Researcher: The target is a bacterial putative 2'-deoxynucleoside 5'-phosphate N-hydrolase 1, with this sequence: MNKKVYFAGSIRGGRVDAALYQRIIEYIKKTDDVLTEHIGDLSLSVLEQGRDKDALIYEQDTAWLRECDVLIAECTCPSLGVGYELAYAEKYEKPCHIFYDKNKAELSAMLTGDSYFNIHPYEKEEDIYPILDSILK

The starting minibinder is: GLSPEEQENARRIEEVQERLIEAMPVIERFKASAKRAGAYTPEQEEYAALFERALSLNGRILEKPSPELFDQLNATLDQMAAIV

Modeller: All structures and effects on binding here are computed predictions, presumably sensible estimates but not measurements.

Researcher: The first round gives the binder aspartate in place of Glu52, tyrosine in place of Leu55 and aspartate in place of Glu63, all on helix 2. What happens?

Modeller: It ranks far lower than the start, which remains the working design. Originally, Glu52 forms a salt bridge with target Arg66, Leu55 rests against target Glu59, Gln60 and Ala63, and Glu63 lies near target Asp33. The variant cannot be placed reliably on the target, so contacts cannot show which change is responsible.

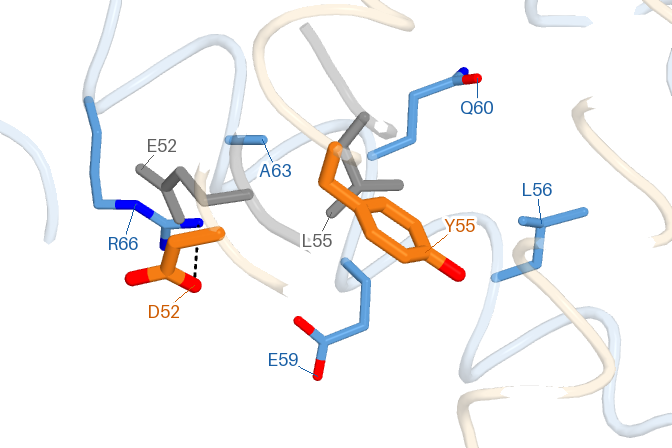
Tyrosine in place of Leu55 and aspartate in place of Glu52 near target Gln60 and Arg66, with old side chains gray, new ones orange and target residues blue. These views use one predicted model apiece and draw its polar contacts as dashes; the discussion ignores those that don't recur across predictions.

Researcher: What about leucine in place of Glu14, on helix 1?

Modeller: The ranking is about level, and the change is not kept. Either side chain only grazes target Ser45, so there is probably little to gain or lose here.

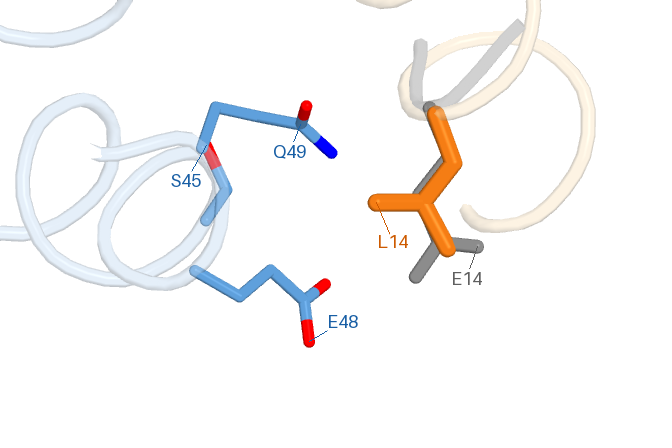
Leucine in place of Glu14, near target Ser45, Glu48 and Gln49.

Researcher: And valine in place of Ile21, valine in place of Glu52 and glutamate in place of Leu62?

Modeller: That ranks lower, with no dependable pose. In the working design, Ile21 on helix 1 meets target Leu56, and Leu62 on helix 2 meets target Trp64. Trimming one hydrophobic side chain, charging the other and removing the bridge to target Arg66 could each contribute.

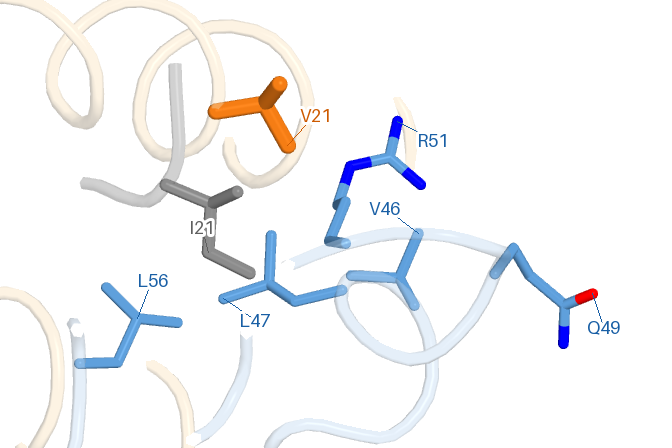
Valine in place of Ile21, near target Leu47 and Leu56.

Researcher: How does arginine in place of Glu63 fare?

Modeller: It ranks far higher and becomes the working design. Glutamate holds a negative charge close to target Asp33, whereas arginine lies against target Leu35 and Glu37. A long, positive side chain probably suits this acidic loop, relieving repulsion while adding packing.

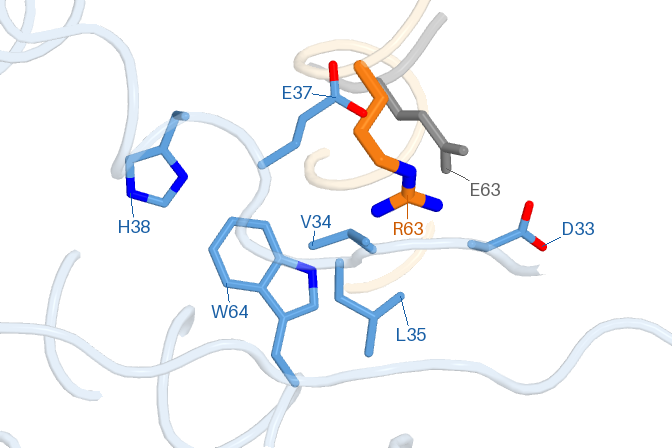
Arginine in place of Glu63, near target Asp33, Leu35 and Glu37.

Researcher: This round has aspartate in place of Ile21, tyrosine in place of Ser56 and asparagine in place of Gly59.

Modeller: The variant ranks far lower, and its placement is uncertain. Binder Ile21 now sits against target Lys53 and Leu56, packing that aspartate would probably reproduce poorly. On helix 2, Ser56 only brushes target Glu67, and Gly59 target Gln60 and Trp64. Larger residues might crowd there, but the effects cannot be separated.

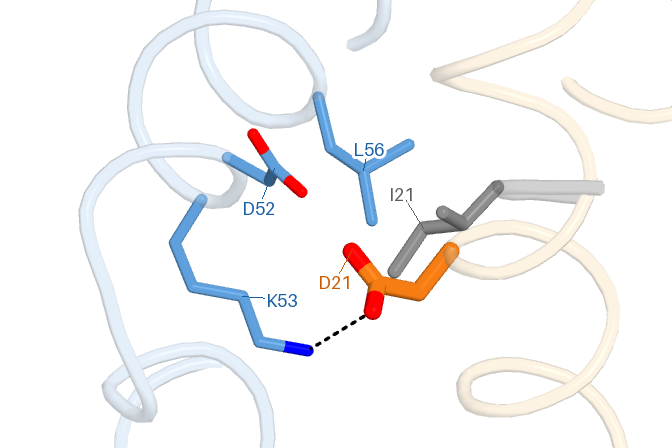
Aspartate in place of Ile21, near target Asp52, Lys53 and Leu56.

Researcher: What comes of lysine in place of Ile21 with valine in place of Leu62?

Modeller: This pair also ranks far lower. Lysine keeps the contact with target Leu56 but loses target Lys53, and the shorter valine no longer reaches target Trp64. Binder Gln17 also comes away from target Leu56. Thinner packing along both helices is a plausible cause.

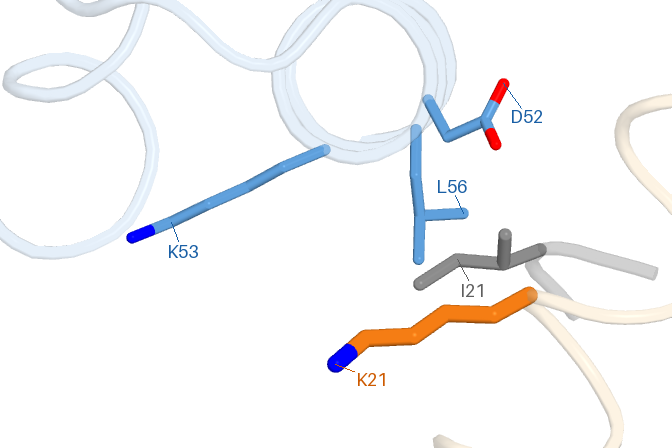
Lysine in place of Ile21, near target Asp52, Lys53 and Leu56.

Researcher: Suppose the binder has arginine in place of Leu55 and lysine in place of Ser56.

Modeller: Then it ranks far lower. Arg55 gains a salt bridge to target Glu67 and a hydrogen bond to target Gln60, but stops packing against target Glu59. Lys56, like serine, hardly meets that Glu67. The binder also loses the Glu52 bridge to target Arg66 and the Asn58 hydrogen bond to target Gln60, so the new polar contacts apparently cost more than they bring.

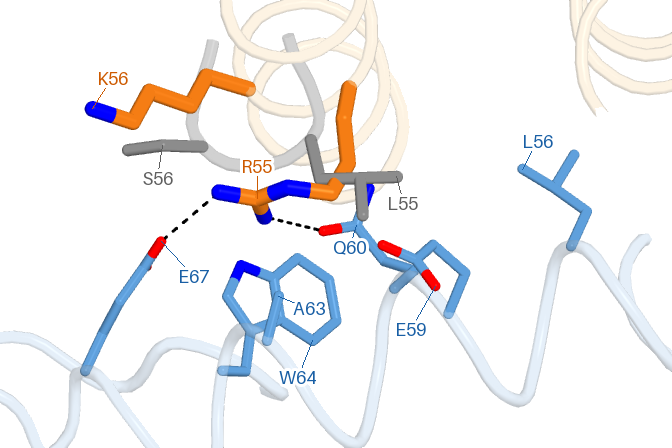
Arginine in place of Leu55 and lysine in place of Ser56, near target Gln60 and Glu67.

Researcher: What does aspartate in place of Glu52 do alone?

Modeller: It ranks lower. The salt bridge with target Arg66 dwindles to a glancing contact. Aspartate keeps the charge but is one methylene shorter, which suggests that reach matters.

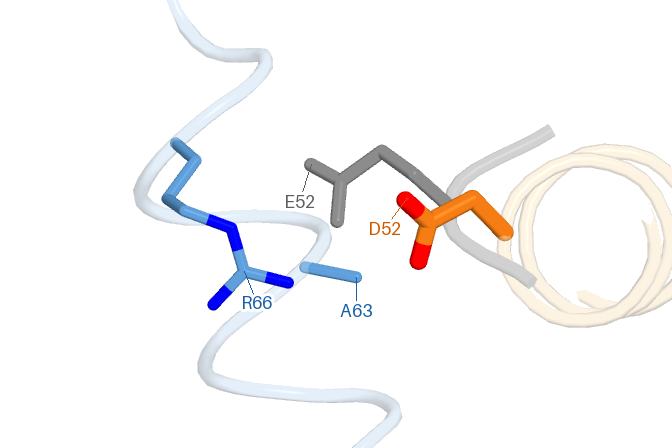
Aspartate in place of Glu52, near target Ala63 and Arg66.

Researcher: And lysine in place of Leu55?

Modeller: Lysine ranks lower than leucine. It forms a salt bridge with target Glu59, but gives up packing against target Gln60 and brings its charge near target Arg66. Those costs may outweigh the bridge.

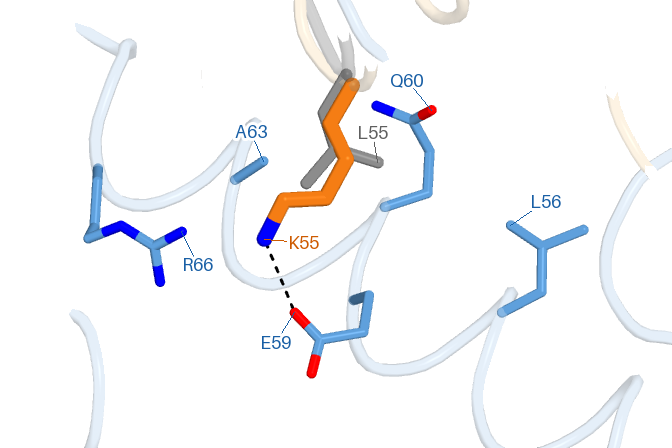
Lysine in place of Leu55, near target Glu59, Gln60 and Arg66.

Researcher: On helix 1, how about asparagine in place of Glu28 and arginine in place of Lys31?

Modeller: Together they rank higher, and both join Arg63 in the working design. Glu28 sits near the like charge of target Glu59, while Asn28 makes no lasting contact. Arg31 preserves lysine's bridge to that glutamate. Binder Glu14 and Gln17 gain polar contacts with target Lys53, although Leu55 loses its packing against target Gln60. Reduced repulsion may help, but neither change is isolated.

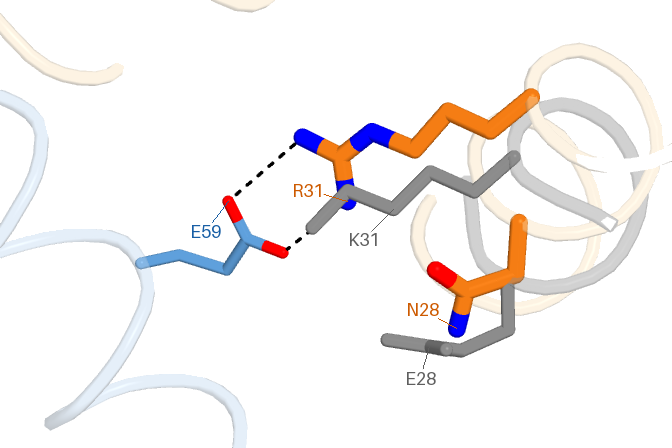
Arginine in place of Lys31 and asparagine in place of Glu28, near target Glu59.

Researcher: Where does phenylalanine in place of Ile21, with asparagine in place of Leu55, come out?

Modeller: It ranks far lower and yields no trustworthy pose. An aromatic ring may fit poorly where Ile21 meets target Leu56, and asparagine may be a poor substitute for leucine against target Glu59 and Ala63.

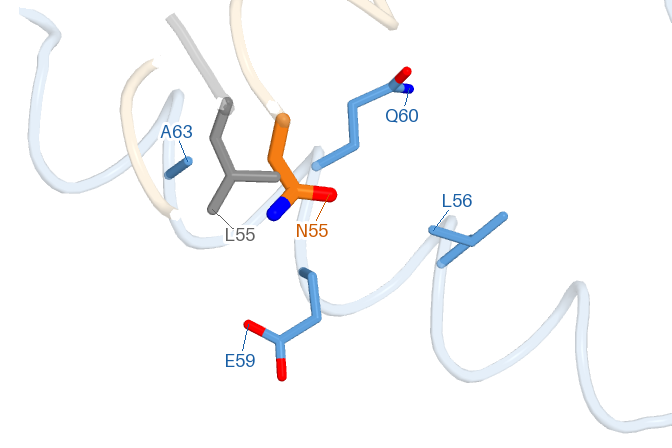
Asparagine in place of Leu55, near target Glu59, Gln60 and Ala63.

Researcher: What about aspartate in place of Glu52 in this working design?

Modeller: It ranks lower here too. The bridge to target Arg66 again fades to a faint touch, supporting the idea that glutamate's length is useful.

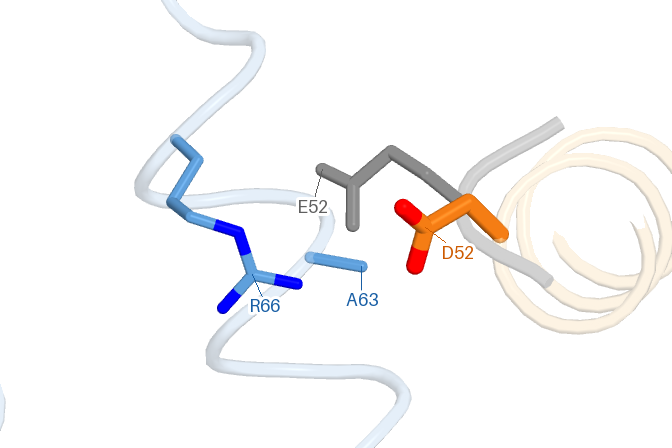
Aspartate in place of Glu52, beside target Ala63 and Arg66.

Researcher: Now take arginine in place of Gln17, tyrosine in place of Leu55 and alanine in place of Gly59.

Modeller: That combination ranks far lower. In the working design, Gln17 hydrogen-bonds to target Lys53 and touches target Leu56, while Leu55 and Gly59 face the target helix around Gln60. All the replacements add bulk, so crowding is possible, but there is no reliable pose to confirm it.

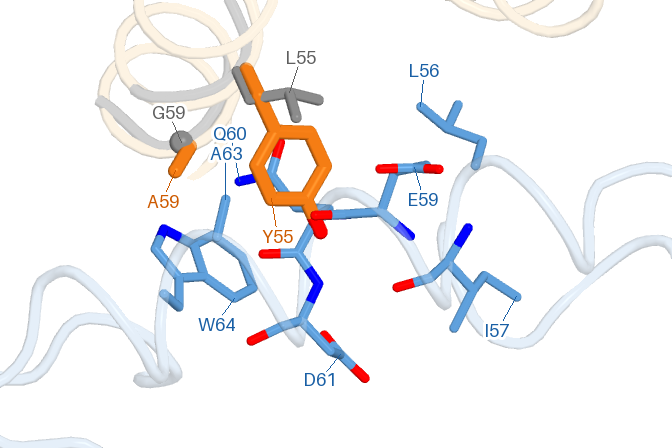
Tyrosine in place of Leu55 and alanine in place of Gly59, overlaid on the earlier design's pose near target Gln60 and Trp64.

Researcher: How do leucine in place of Glu52 and serine in place of Leu55 compare?

Modeller: They rank far lower, leaving the binder's position unclear. Leucine cannot form a salt bridge with target Arg66, and serine offers little surface to target Glu59 and Ala63. Either could matter.

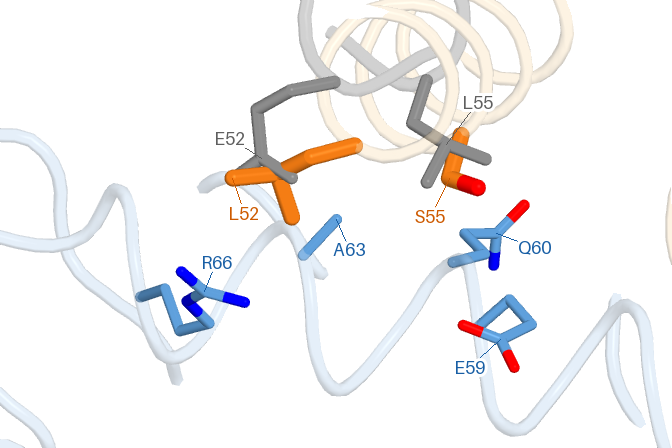
Serine in place of Leu55 and leucine in place of Glu52, near target Ala63 and Arg66.

Researcher: And aspartate in place of Asn58 with lysine in place of Arg63?

Modeller: The result ranks far lower. Asp58 loses asparagine's hydrogen bond to target Gln60. Lys63 bridges to target Asp33 and still meets target Glu37, but leaves target Leu35. Binder Gly59 gains a backbone hydrogen bond to target Gln60, while Leu62 parts from target Trp64. The losses seem to dominate, though neither change can be singled out.

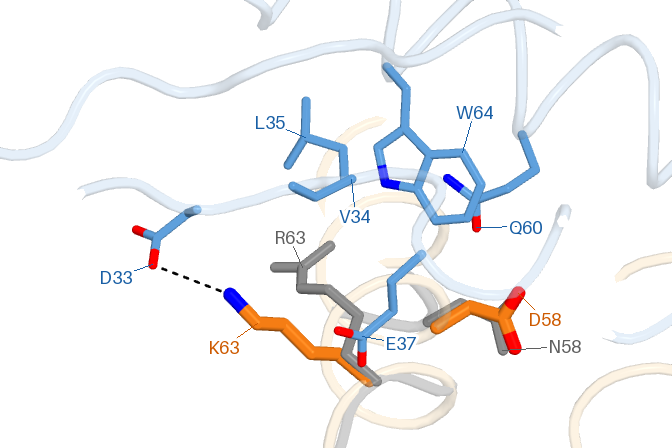
Lysine in place of Arg63 and aspartate in place of Asn58, near target Asp33, Glu37 and Gln60.

Researcher: What does asparagine in place of Leu55 do by itself?

Modeller: Even alone, it ranks far lower. Asn55 still touches target Glu59, but loses target Ala63 and the backbone hydrogen bond to target Gln60. Binder Gly59 picks up such a bond, yet Leu62 loses target Trp64. A nonpolar residue at 55 may help seat this stretch of helix.

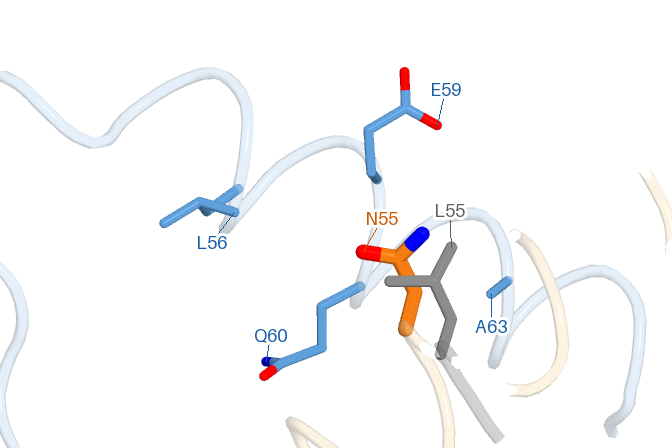
Asparagine in place of Leu55, beside target Glu59, Gln60 and Ala63.

Researcher: This round brings lysine in place of Ile13, isoleucine in place of Met24 and valine in place of Leu55.

Modeller: It ranks higher, and all three enter the working design. Neither residue at binder position 13 steadily touches the target, and Ile24 covers target Ala55, Leu56 and Glu59 as methionine does. Val55 keeps the backbone hydrogen bond to target Gln60 and shifts its packing there from target Glu59 and Ala63.

Binder Gly59 and Leu62 also engage that glutamine, and Arg63 gains a bridge to target Asp33, though Glu14 loses its bridge to target Lys53. Helix 2 may settle more snugly, but the credit belongs to the set.

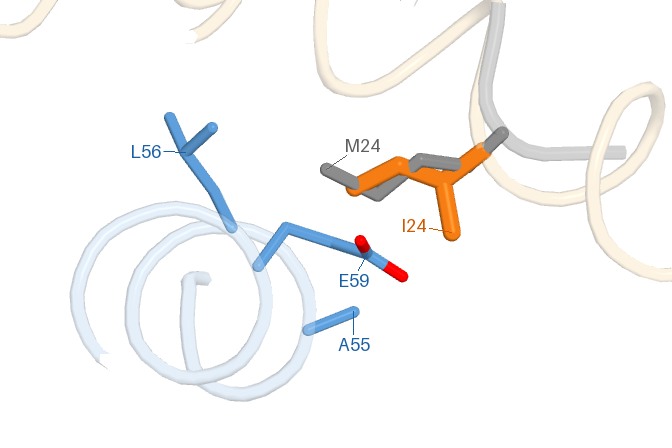
Isoleucine in place of Met24, near target Ala55, Leu56 and Glu59.

Researcher: What about leucine in place of Glu14, asparagine in place of Arg31 and tyrosine in place of Leu62?

Modeller: That ranks far lower. The binder loses Glu14's hydrogen bond to target Ser45 and Arg31's bridge to target Glu59. Tyr62 lies against target His38, abandoning leucine's site among target Leu42, Gln60 and Trp64, and Arg63 loses its bridge to target Glu37. Any of these losses could contribute.

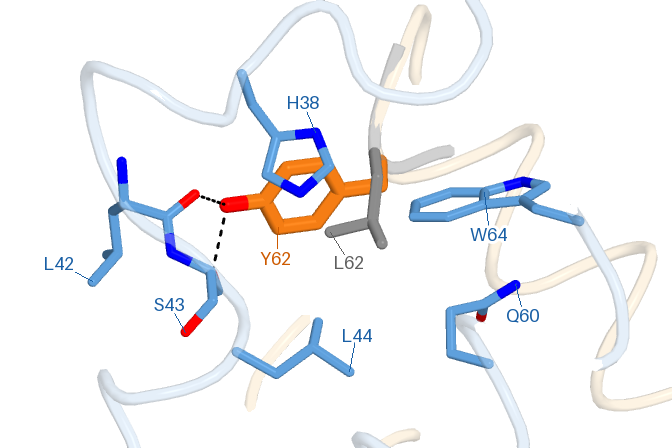
Tyrosine in place of Leu62, near target His38, Leu42 and Trp64.

Researcher: Which design is best overall?

Modeller: The working design from round seventeen, which ranks far higher than the start and has a confidently predicted interface. It carries Lys13, Ile24, Asn28, Arg31, Val55 and Arg63: GLSPEEQENARRKEEVQERLIEAIPVINRFRASAKRAGAYTPEQEEYAALFERAVSLNGRILRKPSPELFDQLNATLDQMAAIV

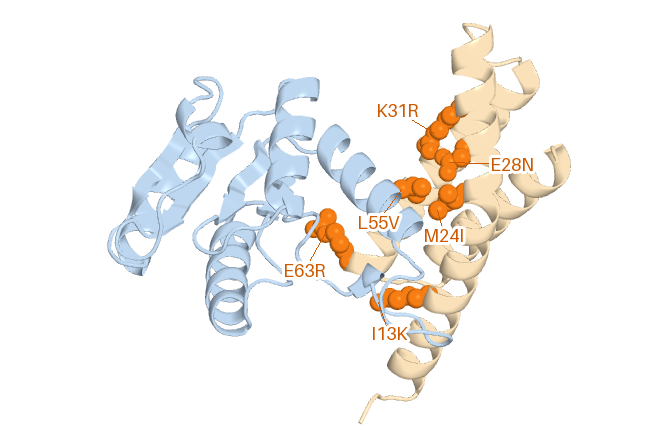
The whole final complex, with the target pale blue, the binder pale orange and side chains that differ from the start as orange spheres.

Researcher: What does this target want from a binder?

Modeller: The predictions favor a nonpolar center bordered by complementary charges. Binder Leu20, Ile21 and Ile24 gather around target Leu56, and Phe51 rests on target Glu59. Aliphatic side chains are favored at binder position 55, beside target Gln60, and at 62, against target Leu42 and Trp64. Binder Asn58 and the backbone at Val55 and Gly59 hydrogen-bond to that same glutamine.

Among the charges, the clearest preference is for arginine over glutamate at binder position 63, facing target Asp33 and Glu37. Glutamate is favored at 52 to reach target Arg66, while a positive residue at 31 and a neutral one at 28 appear to suit target Glu59.

The predictions disfavor shortening binder Glu52 or putting asparagine or lysine at 55. Less certainly, since these changes only occur in combinations, they also argue against charged or aromatic residues at 21 and 62, tyrosine at 55 and added bulk at 59.